The target was a thioredoxin family protein from Bacteroidales.

Target sequence: MYNTLTTVQTRAVVLVSSLEEFKSYLNTSLVAVCFTATWSGPCKMYKPIYHKVSEKYTASVCRFLEVDVDESPELAELFNVVKVPTTIIIKNGEVVAQALGILTEAALTELIESYKVK

Starting nanobody, numbered sequentially along the chain: QVQLVQSGGGLVQAGGSLRLSCAASVRLSGIIFIGWYRQAPGKQRELVADIFSNGATYYADSGKGRFTISRDNAKNTVYLQMNRLKPEDTAVYYCHAQRRGDSSGNAWGQGTQVTVSS

Here is the predicted structure of the unmutated complex.
Amino acid sequence: MYNTLTTVQTRAVVLVSSLEEFKSYLNTSLVAVCFTATWSGPCKMYKPIYHKVSEKYTASVCRFLEVDVDESPELAELFNVVKVPTTIIIKNGEVVAQALGILTEAALTELIESYKVK
Amino acid sequence: QVQLVQSGGGLVQAGGSLRLSCAASVRLSGIIFIGWYRQAPGKQRELVADIFSNGATYYADSGKGRFTISRDNAKNTVYLQMNRLKPEDTAVYYCHAQRRGDSSGNAWGQGTQVTVSS
């Protein structure tokens, strides 16, 4: 069994470490952001779910970002993120959803689909 | 295309204050974020402050506590109030905005010199 599709899809999530880098993605019409921390058990459980959902979308449809709150506390402060994991959906530069805790694959997918615009 | 017209700036003694203005050619509701960068001779351009469409503000450490970004939606203008200025604040200040909608909506103002004498 070959695995060529797996290597392409693992590059969908972008790790963002600065406000400047973060701002460069806001010109995308739909952006998901996962706030995470390496010490968090729930974040370890959520990471494969978040990455799996990201594989359903091209960057032109929805860009998936990941922010480590210890490396980039200024980004967590900007969105008033106080718990991890937290998923934020940004549409056209505005936060349209903020979900605390682990989302199932179905819940995250439905959340993104509700804001996706053709 | 968004056009940004800057005003303000000039020469001031250390400890003084200046207010920079940036007028946009479109309503501010059509802009995801707008803010200020600065560049001293021989240095890289650095972010100073941003205001986002939801009203959230960001300040770089170099100006935190001394600089205040604000907006006047009726005038389509953003202001940077700079207090307790230091010689280290000497730079050309550039207004920068990202227009809501598509990826080509990035705009820069013409630049305003700020010189703080000791």

Nothing was measured in a laboratory: every structure and every effect described here came from computational prediction.

## Variant 1: Phe33, Phe52 and Arg100

The nanobody received tyrosine in place of Phe33 (CDR1), threonine in place of Phe52 (CDR2) and serine in place of Arg100 (CDR3). Both phenylalanines had rested against the target's Lys23, with Phe33 also reaching Leu26 and Phe52 reaching Leu78. Arg100 had hydrogen-bonded to the backbone of target Asn92 and formed a salt bridge with Glu94. In silico, the variant fell far short of the starting design. No reliable complex emerged, perhaps because a hydrophobic patch and a charge pair were disturbed together.

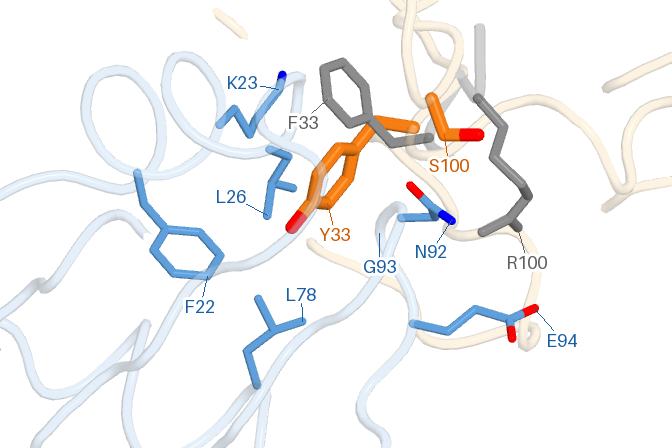
Tyrosine at 33 and serine at 100 overlaid on the earlier pose near target Lys23, Leu26 and Glu94, with old side chains gray, new ones orange and target residues blue. These views use one predicted model apiece and draw its polar contacts as dashes; the description keeps to bonds found in a majority of the models.

## Variant 2: Phe33 and Tyr58

This variant carried tryptophan in place of Phe33 and asparagine in place of Tyr58, a CDR2 residue lying against the target's Leu19 and Glu74. It underperformed the starting design by a wide margin, and its placement was uncertain. Tryptophan may have crowded target Lys23 and Leu26, while asparagine offered little of tyrosine's broad surface.

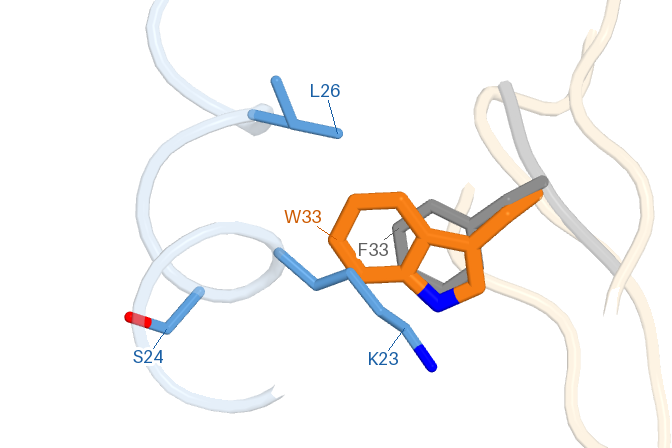
Tryptophan at 33 overlaid on the earlier pose, beside target Lys23, Ser24 and Leu26.

## Variant 3: Ser53 and Arg100

Valine in place of Ser53, which grazed the target's Gly93 and Glu94 from CDR2, accompanied glutamine in place of Arg100. The pair greatly underperformed the start. The model could not settle on a complex; one possible cause was that neutral glutamine cannot keep arginine's salt bridge to Glu94.

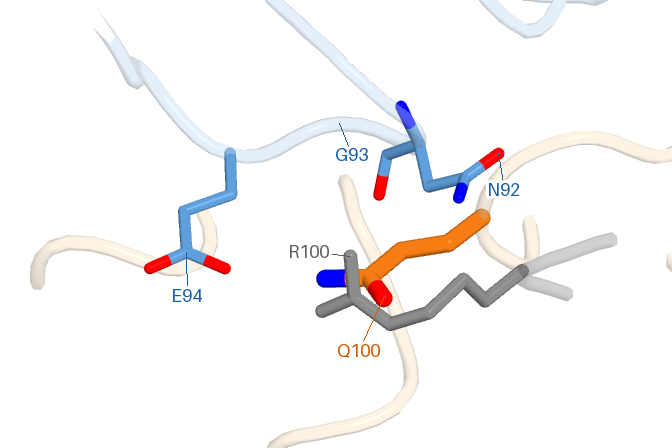
Glutamine at 100 with target Asn92, Gly93 and Glu94.

## Variant 4: Ile32, Tyr58 and Ser103

The mutations were glutamine in place of Ile32, arginine in place of Tyr58 and proline in place of Ser103. From CDR1, Ile32 had contacted the target's Leu26 and Gly93; from CDR3, Ser103 had brushed Asn27. Computed performance dropped steeply, leaving no dependable pose. Polar side chains facing target Leu26 and Leu19 may have been unsuitable, as may a stiffened CDR3.

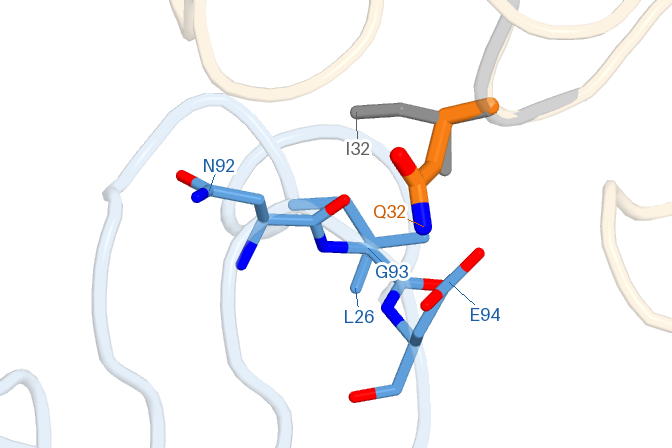
Glutamine at 32 overlaid on the earlier pose, near target Leu26 and Gly93.

## Variant 5: Phe52, Tyr58 and Gly101

Arginine in place of Tyr58 was next combined with serine in place of Phe52 and leucine in place of Gly101, a CDR3 residue skimming the target's Asn27. The starting design far outperformed this variant, whose position remained unresolved. Losing both CDR2 rings plausibly uncovered the target's Leu19 and Leu78.

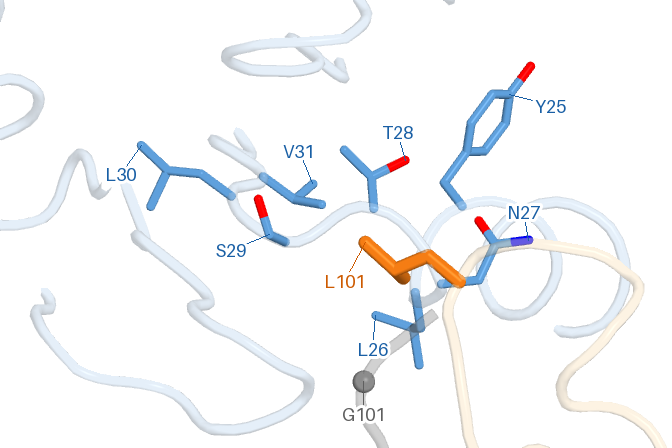
Leucine at 101 overlaid on the earlier pose, beside target Tyr25 to Val31.

## Variant 6: Asp50, Thr57 and Gly101

Here the nanobody had serine in place of Asp50, leucine in place of Thr57 and tyrosine in place of Gly101. Within CDR2, Asp50 had formed a salt bridge with the target's Lys23, and Thr57 had lightly touched Leu78. The variant underperformed severely in silico and could not be placed reliably. Removing the lysine's counter-charge was a likely contributor.

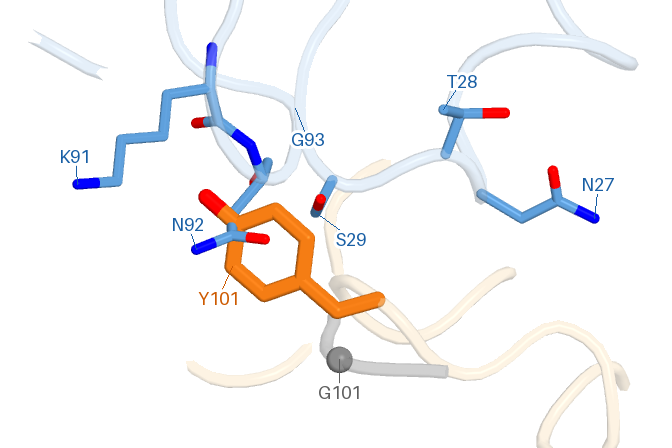
Tyrosine at 101 overlaid on the earlier pose, near target Asn27, Thr28 and Asn92.

## Variant 7: Ser53 and Gln98

Proline in place of Ser53 came with arginine in place of Gln98, which approached the target's Asn27 from CDR3. A large decline followed, with no trustworthy complex. The faint original contacts did not explain it, although proline can distort a loop.

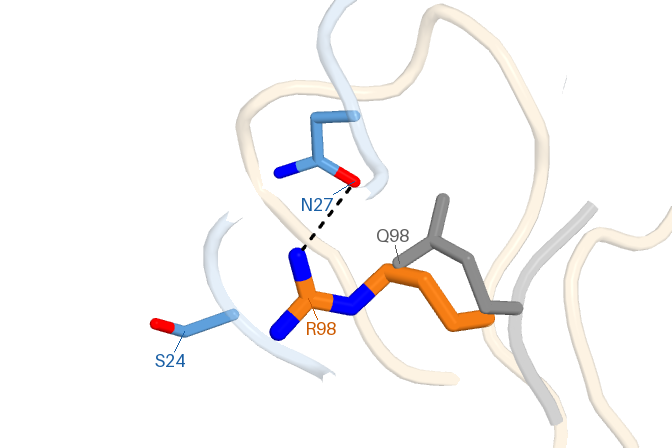
Arginine at 98 with target Ser24 and Asn27.

## Variant 8: Ile32 and Tyr58

Two residues that contacted target leucines were changed, with phenylalanine in place of Ile32 and lysine in place of Tyr58. The result heavily underperformed the start, and its pose was doubtful. Lysine might have paired with the target's Glu74, but charge apparently did not compensate for the missing ring, the added bulk at 32, or both.

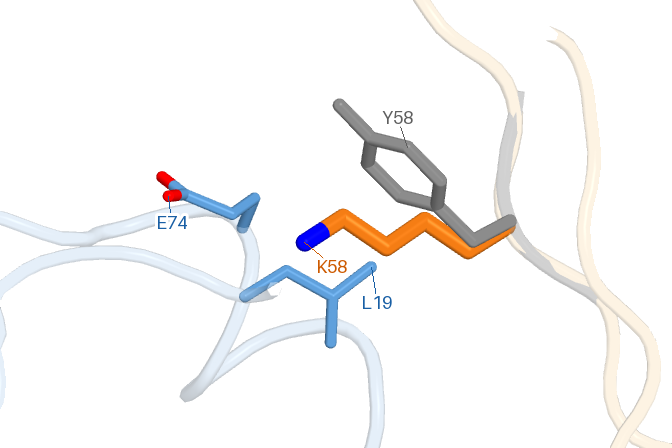
Lysine at 58 overlaid on the earlier pose, beside target Leu19 and Glu74.

## Variant 9: Asp50, Thr57 and Gln98

This variant had leucine in place of Asp50, valine in place of Thr57 and methionine in place of Gln98, exchanging a salt bridge and two glancing contacts for hydrophobic side chains. It trailed the start by far and yielded no credible complex. As in variant 6, the target's Lys23 would have lacked its acidic partner.

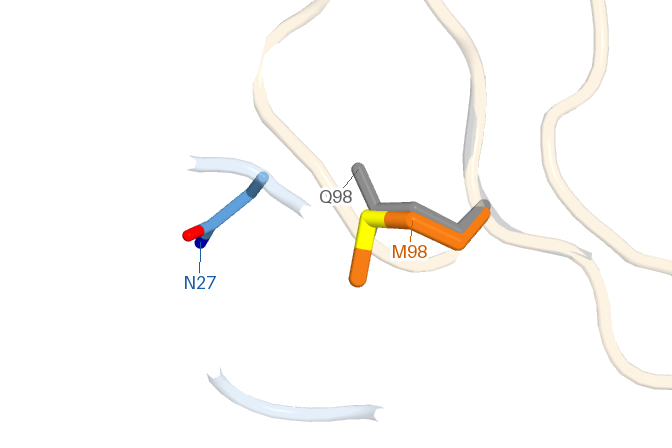
Methionine at 98 overlaid on the earlier pose, near target Asn27.

## Variant 10: Phe52, Gln98 and Ser103

Glutamate in place of Phe52 was joined by asparagine in place of Gln98 and tyrosine in place of Ser103, both near the target's Asn27. The combination underperformed sharply, with no well-defined pose. An acid at 52 may have suited nearby target Lys23, but would poorly replace a ring against Leu78.

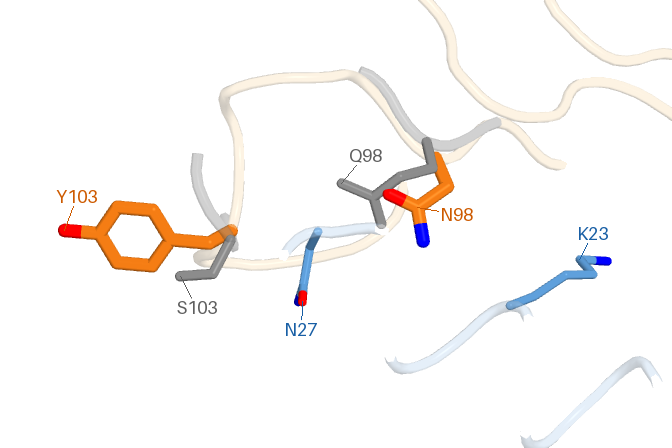
Tyrosine at 103 and asparagine at 98 overlaid on the earlier pose, near target Lys23 and Asn27.

## Variant 11: Tyr58, Arg100 and Ser103

The changes were glutamate in place of Tyr58, aspartate in place of Arg100 and tryptophan in place of Ser103. Tyr58 and Arg100 had contacted the target's Glu74 and Glu94, respectively. Once more the start performed far better in silico. The variant's placement was unreliable, plausibly because each new acid faced a like charge.

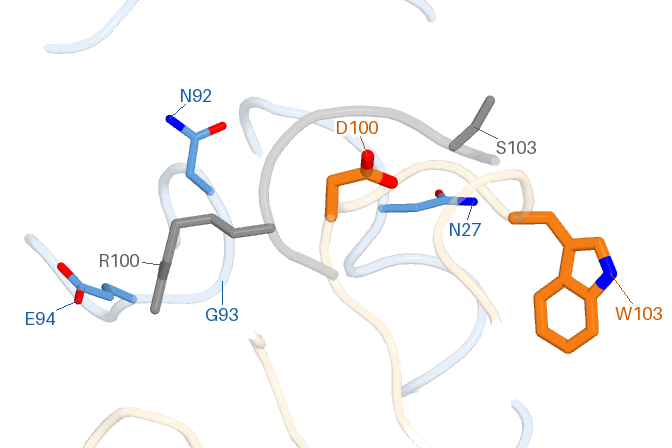
Tryptophan at 103 and aspartate at 100 overlaid on the earlier pose, near target Asn27 and Glu94.

## Variant 12: Asn54 and Ser103

Phenylalanine in place of Asn54, a CDR2 residue without stable target contact, was paired with glycine in place of Ser103. The variant greatly outperformed the start and became the best design so far, carrying both mutations forward.

Phe54 settled against the target's Leu78, Phe79 and Val95, and Phe52 additionally reached Leu26, although framework Leu47 lost contact with target Glu20. Gly103 still only grazed target Asn27. Covering a previously unused hydrophobic patch was the likeliest reason for the gain, though the mutations were not tested separately.

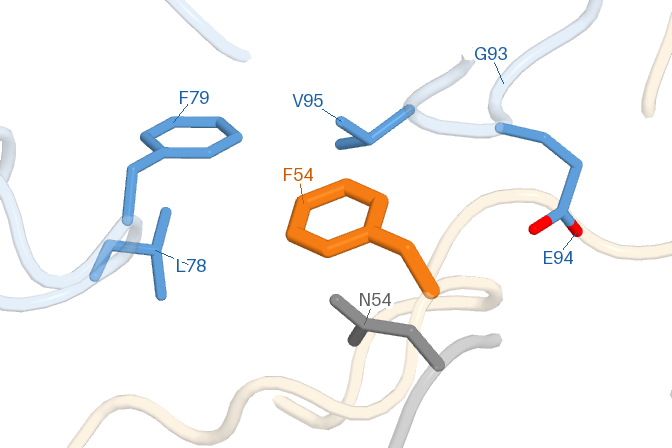
Phenylalanine at 54 with target Leu78, Phe79 and Val95.

## Variant 13: Ser53 and Tyr58

This variant introduced aspartate in place of Ser53 and serine in place of Tyr58. Ser53 had by now been hydrogen-bonding to the target's Glu94 and the Gly93 backbone. The pair underperformed the best design so far by a large margin. Asp53 kept no stable contact, possibly repelled by Glu94. Ser58 only brushed target Leu19 and Leu78 and no longer reached Glu74, suggesting it was too small.

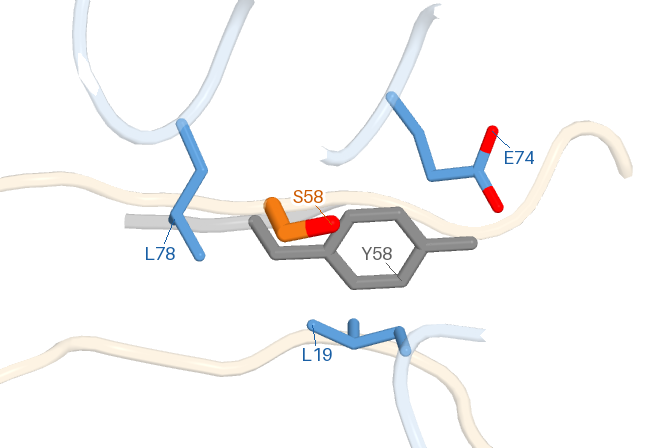
Serine at 58 with target Leu19, Glu74 and Leu78.

## Variant 14: Ile32, Ser53 and Gly103

Methionine in place of Ile32 and tyrosine in place of Ser53 altered two residues touching the target's Gly93, while serine in place of Gly103 restored the original residue near Asn27. In silico this outperformed variant 12, and all three were retained.

Met32 kept target Leu26 and Gly93 and added Asn27. Tyr53 lay against target Gly93 and Glu94, replacing serine's hydrogen bonds, and Phe54 also reached Gly93. Framework Lys64 gained a salt bridge to target Glu77 and Arg99 a backbone hydrogen bond to Asn27, while Arg100 lost its salt bridge. Broader coverage of the target's loops probably helped, and glycine at 103 appeared dispensable.

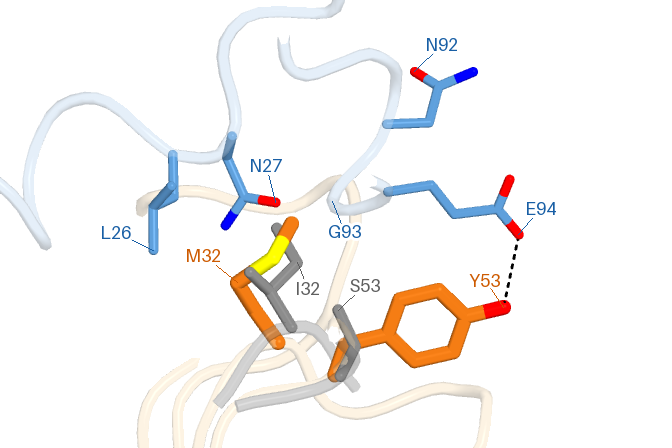
Methionine at 32 and tyrosine at 53 with target Leu26, Asn27, Gly93 and Glu94.

## Variant 15: Asp50 and Ala56

The CDR2 mutations were glutamate in place of Asp50, the partner of the target's Lys23, and glycine in place of Ala56, which rested on Leu78. The variant outperformed the best design so far and succeeded it, with both mutations kept.

Glu50 preserved the salt bridge and also lay along the lysine, so a longer acid may have fitted better. Gly56 scarcely reached Leu78. Three nonpolar contacts disappeared: Tyr37 with target Glu20, Leu47 with Leu19, and Phe54 with Gly93. Neither mutation could be credited alone.

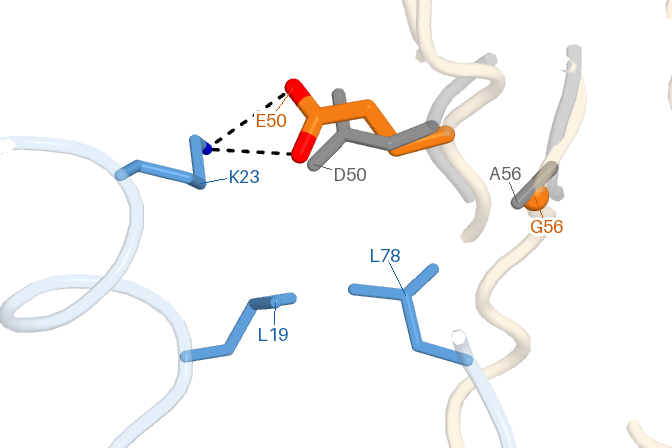
Glutamate at 50 and glycine at 56 with target Leu19, Lys23 and Leu78.

## Variant 16: Phe33 and Phe52

Glycine in place of Phe33 accompanied isoleucine in place of Phe52. Both rings had covered the target's Lys23 and Leu26, and Phe52 now also touched Leu19 and Leu78. The variant drastically underperformed variant 15, with no convincing pose. The smaller residues probably hollowed out the middle of the interface.

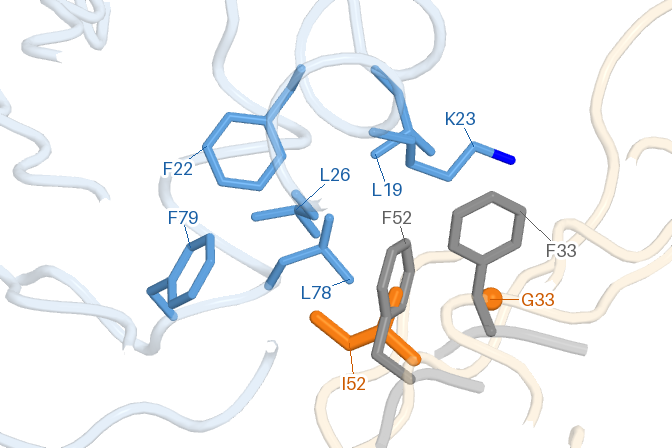
Isoleucine at 52 and glycine at 33 with target Leu19, Lys23, Leu26 and Leu78.

## Variant 17: Phe54 and Asp102

Leucine in place of Phe54, which spanned the target's Leu78, Phe79 and Val95, came with glutamate in place of Asp102, a CDR3 residue grazing Asn27. Variant 15 outperformed it by far.

The nanobody shifted. Leu54 retained only Val95, and Glu102 met target Asn92. Met32 exchanged target Asn27 for Ile90, Phe33 gained Leu19 and Phe22, and Glu50 and Phe52 lost their packing against Lys23. Hydrophobicity alone seemed insufficient at 54, although Glu102 may have contributed.

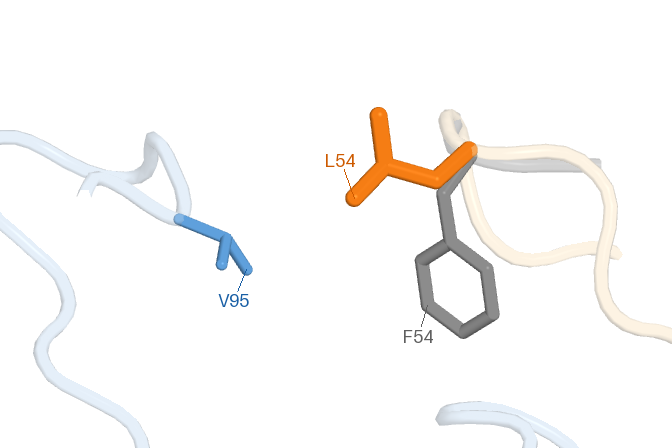
Leucine at 54 beside target Val95, with the old binder overlaid on the new pose.

## Variant 18: Phe33 and Ser103

The nanobody took glutamate in place of Phe33, beside the target's Lys23 and Leu26, and isoleucine in place of Ser103, near Asn27. It underperformed variant 15 badly in silico and had no dependable placement. An acid against Leu26 was probably a poor substitute for the ring, despite the adjacent lysine.

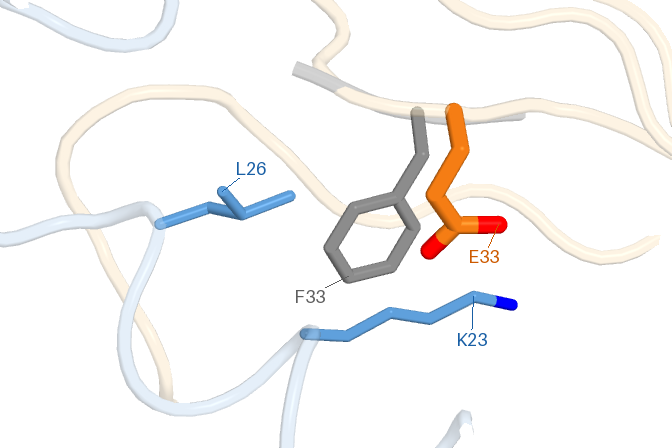
Glutamate at 33 with target Lys23 and Leu26.

## What the predictions favor

Variant 15 was the best design overall, far outperforming the start in silico with a confidently modelled interface. It differed from the start by Met32, Glu50, Tyr53, Phe54 and Gly56.

Final sequence: QVQLVQSGGGLVQAGGSLRLSCAASVRLSGIMFIGWYRQAPGKQRELVAEIFYFGGTYYADSGKGRFTISRDNAKNTVYLQMNRLKPEDTAVYYCHAQRRGDSSGNAWGQGTQVTVSS

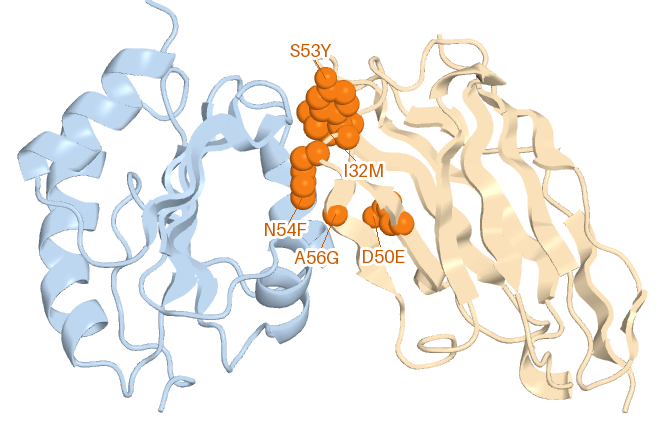
The final complex, with the target pale blue, the binder pale orange and side chains differing from the start as orange spheres.

The predictions favored aromatic cover for the target's hydrophobic surface: binder Phe33 and Phe52 over Lys23 and Leu26, Tyr58 against Leu19 and Glu74, and Phe54 across Leu78, Phe79 and Val95. Target Lys23 suited an acid at binder position 50, with framework Tyr37 hydrogen-bonding to both Lys23 and Glu20. At the edges, Met32 and Tyr53 covered target Gly93, Arg100 hydrogen-bonded to the Asn92 backbone, Arg99 and Gly101 made backbone hydrogen bonds to Asn27, and Lys64 paired with Glu77.

Because mutations always came in groups, the cautions apply to combinations. The predictions disfavored those that replaced the rings at binder positions 33, 52, 54 or 58, even conservatively, removed the acid at 50 or Arg100, set acids opposite target Glu74 or Glu94, or put bulky residues at 101 or 103.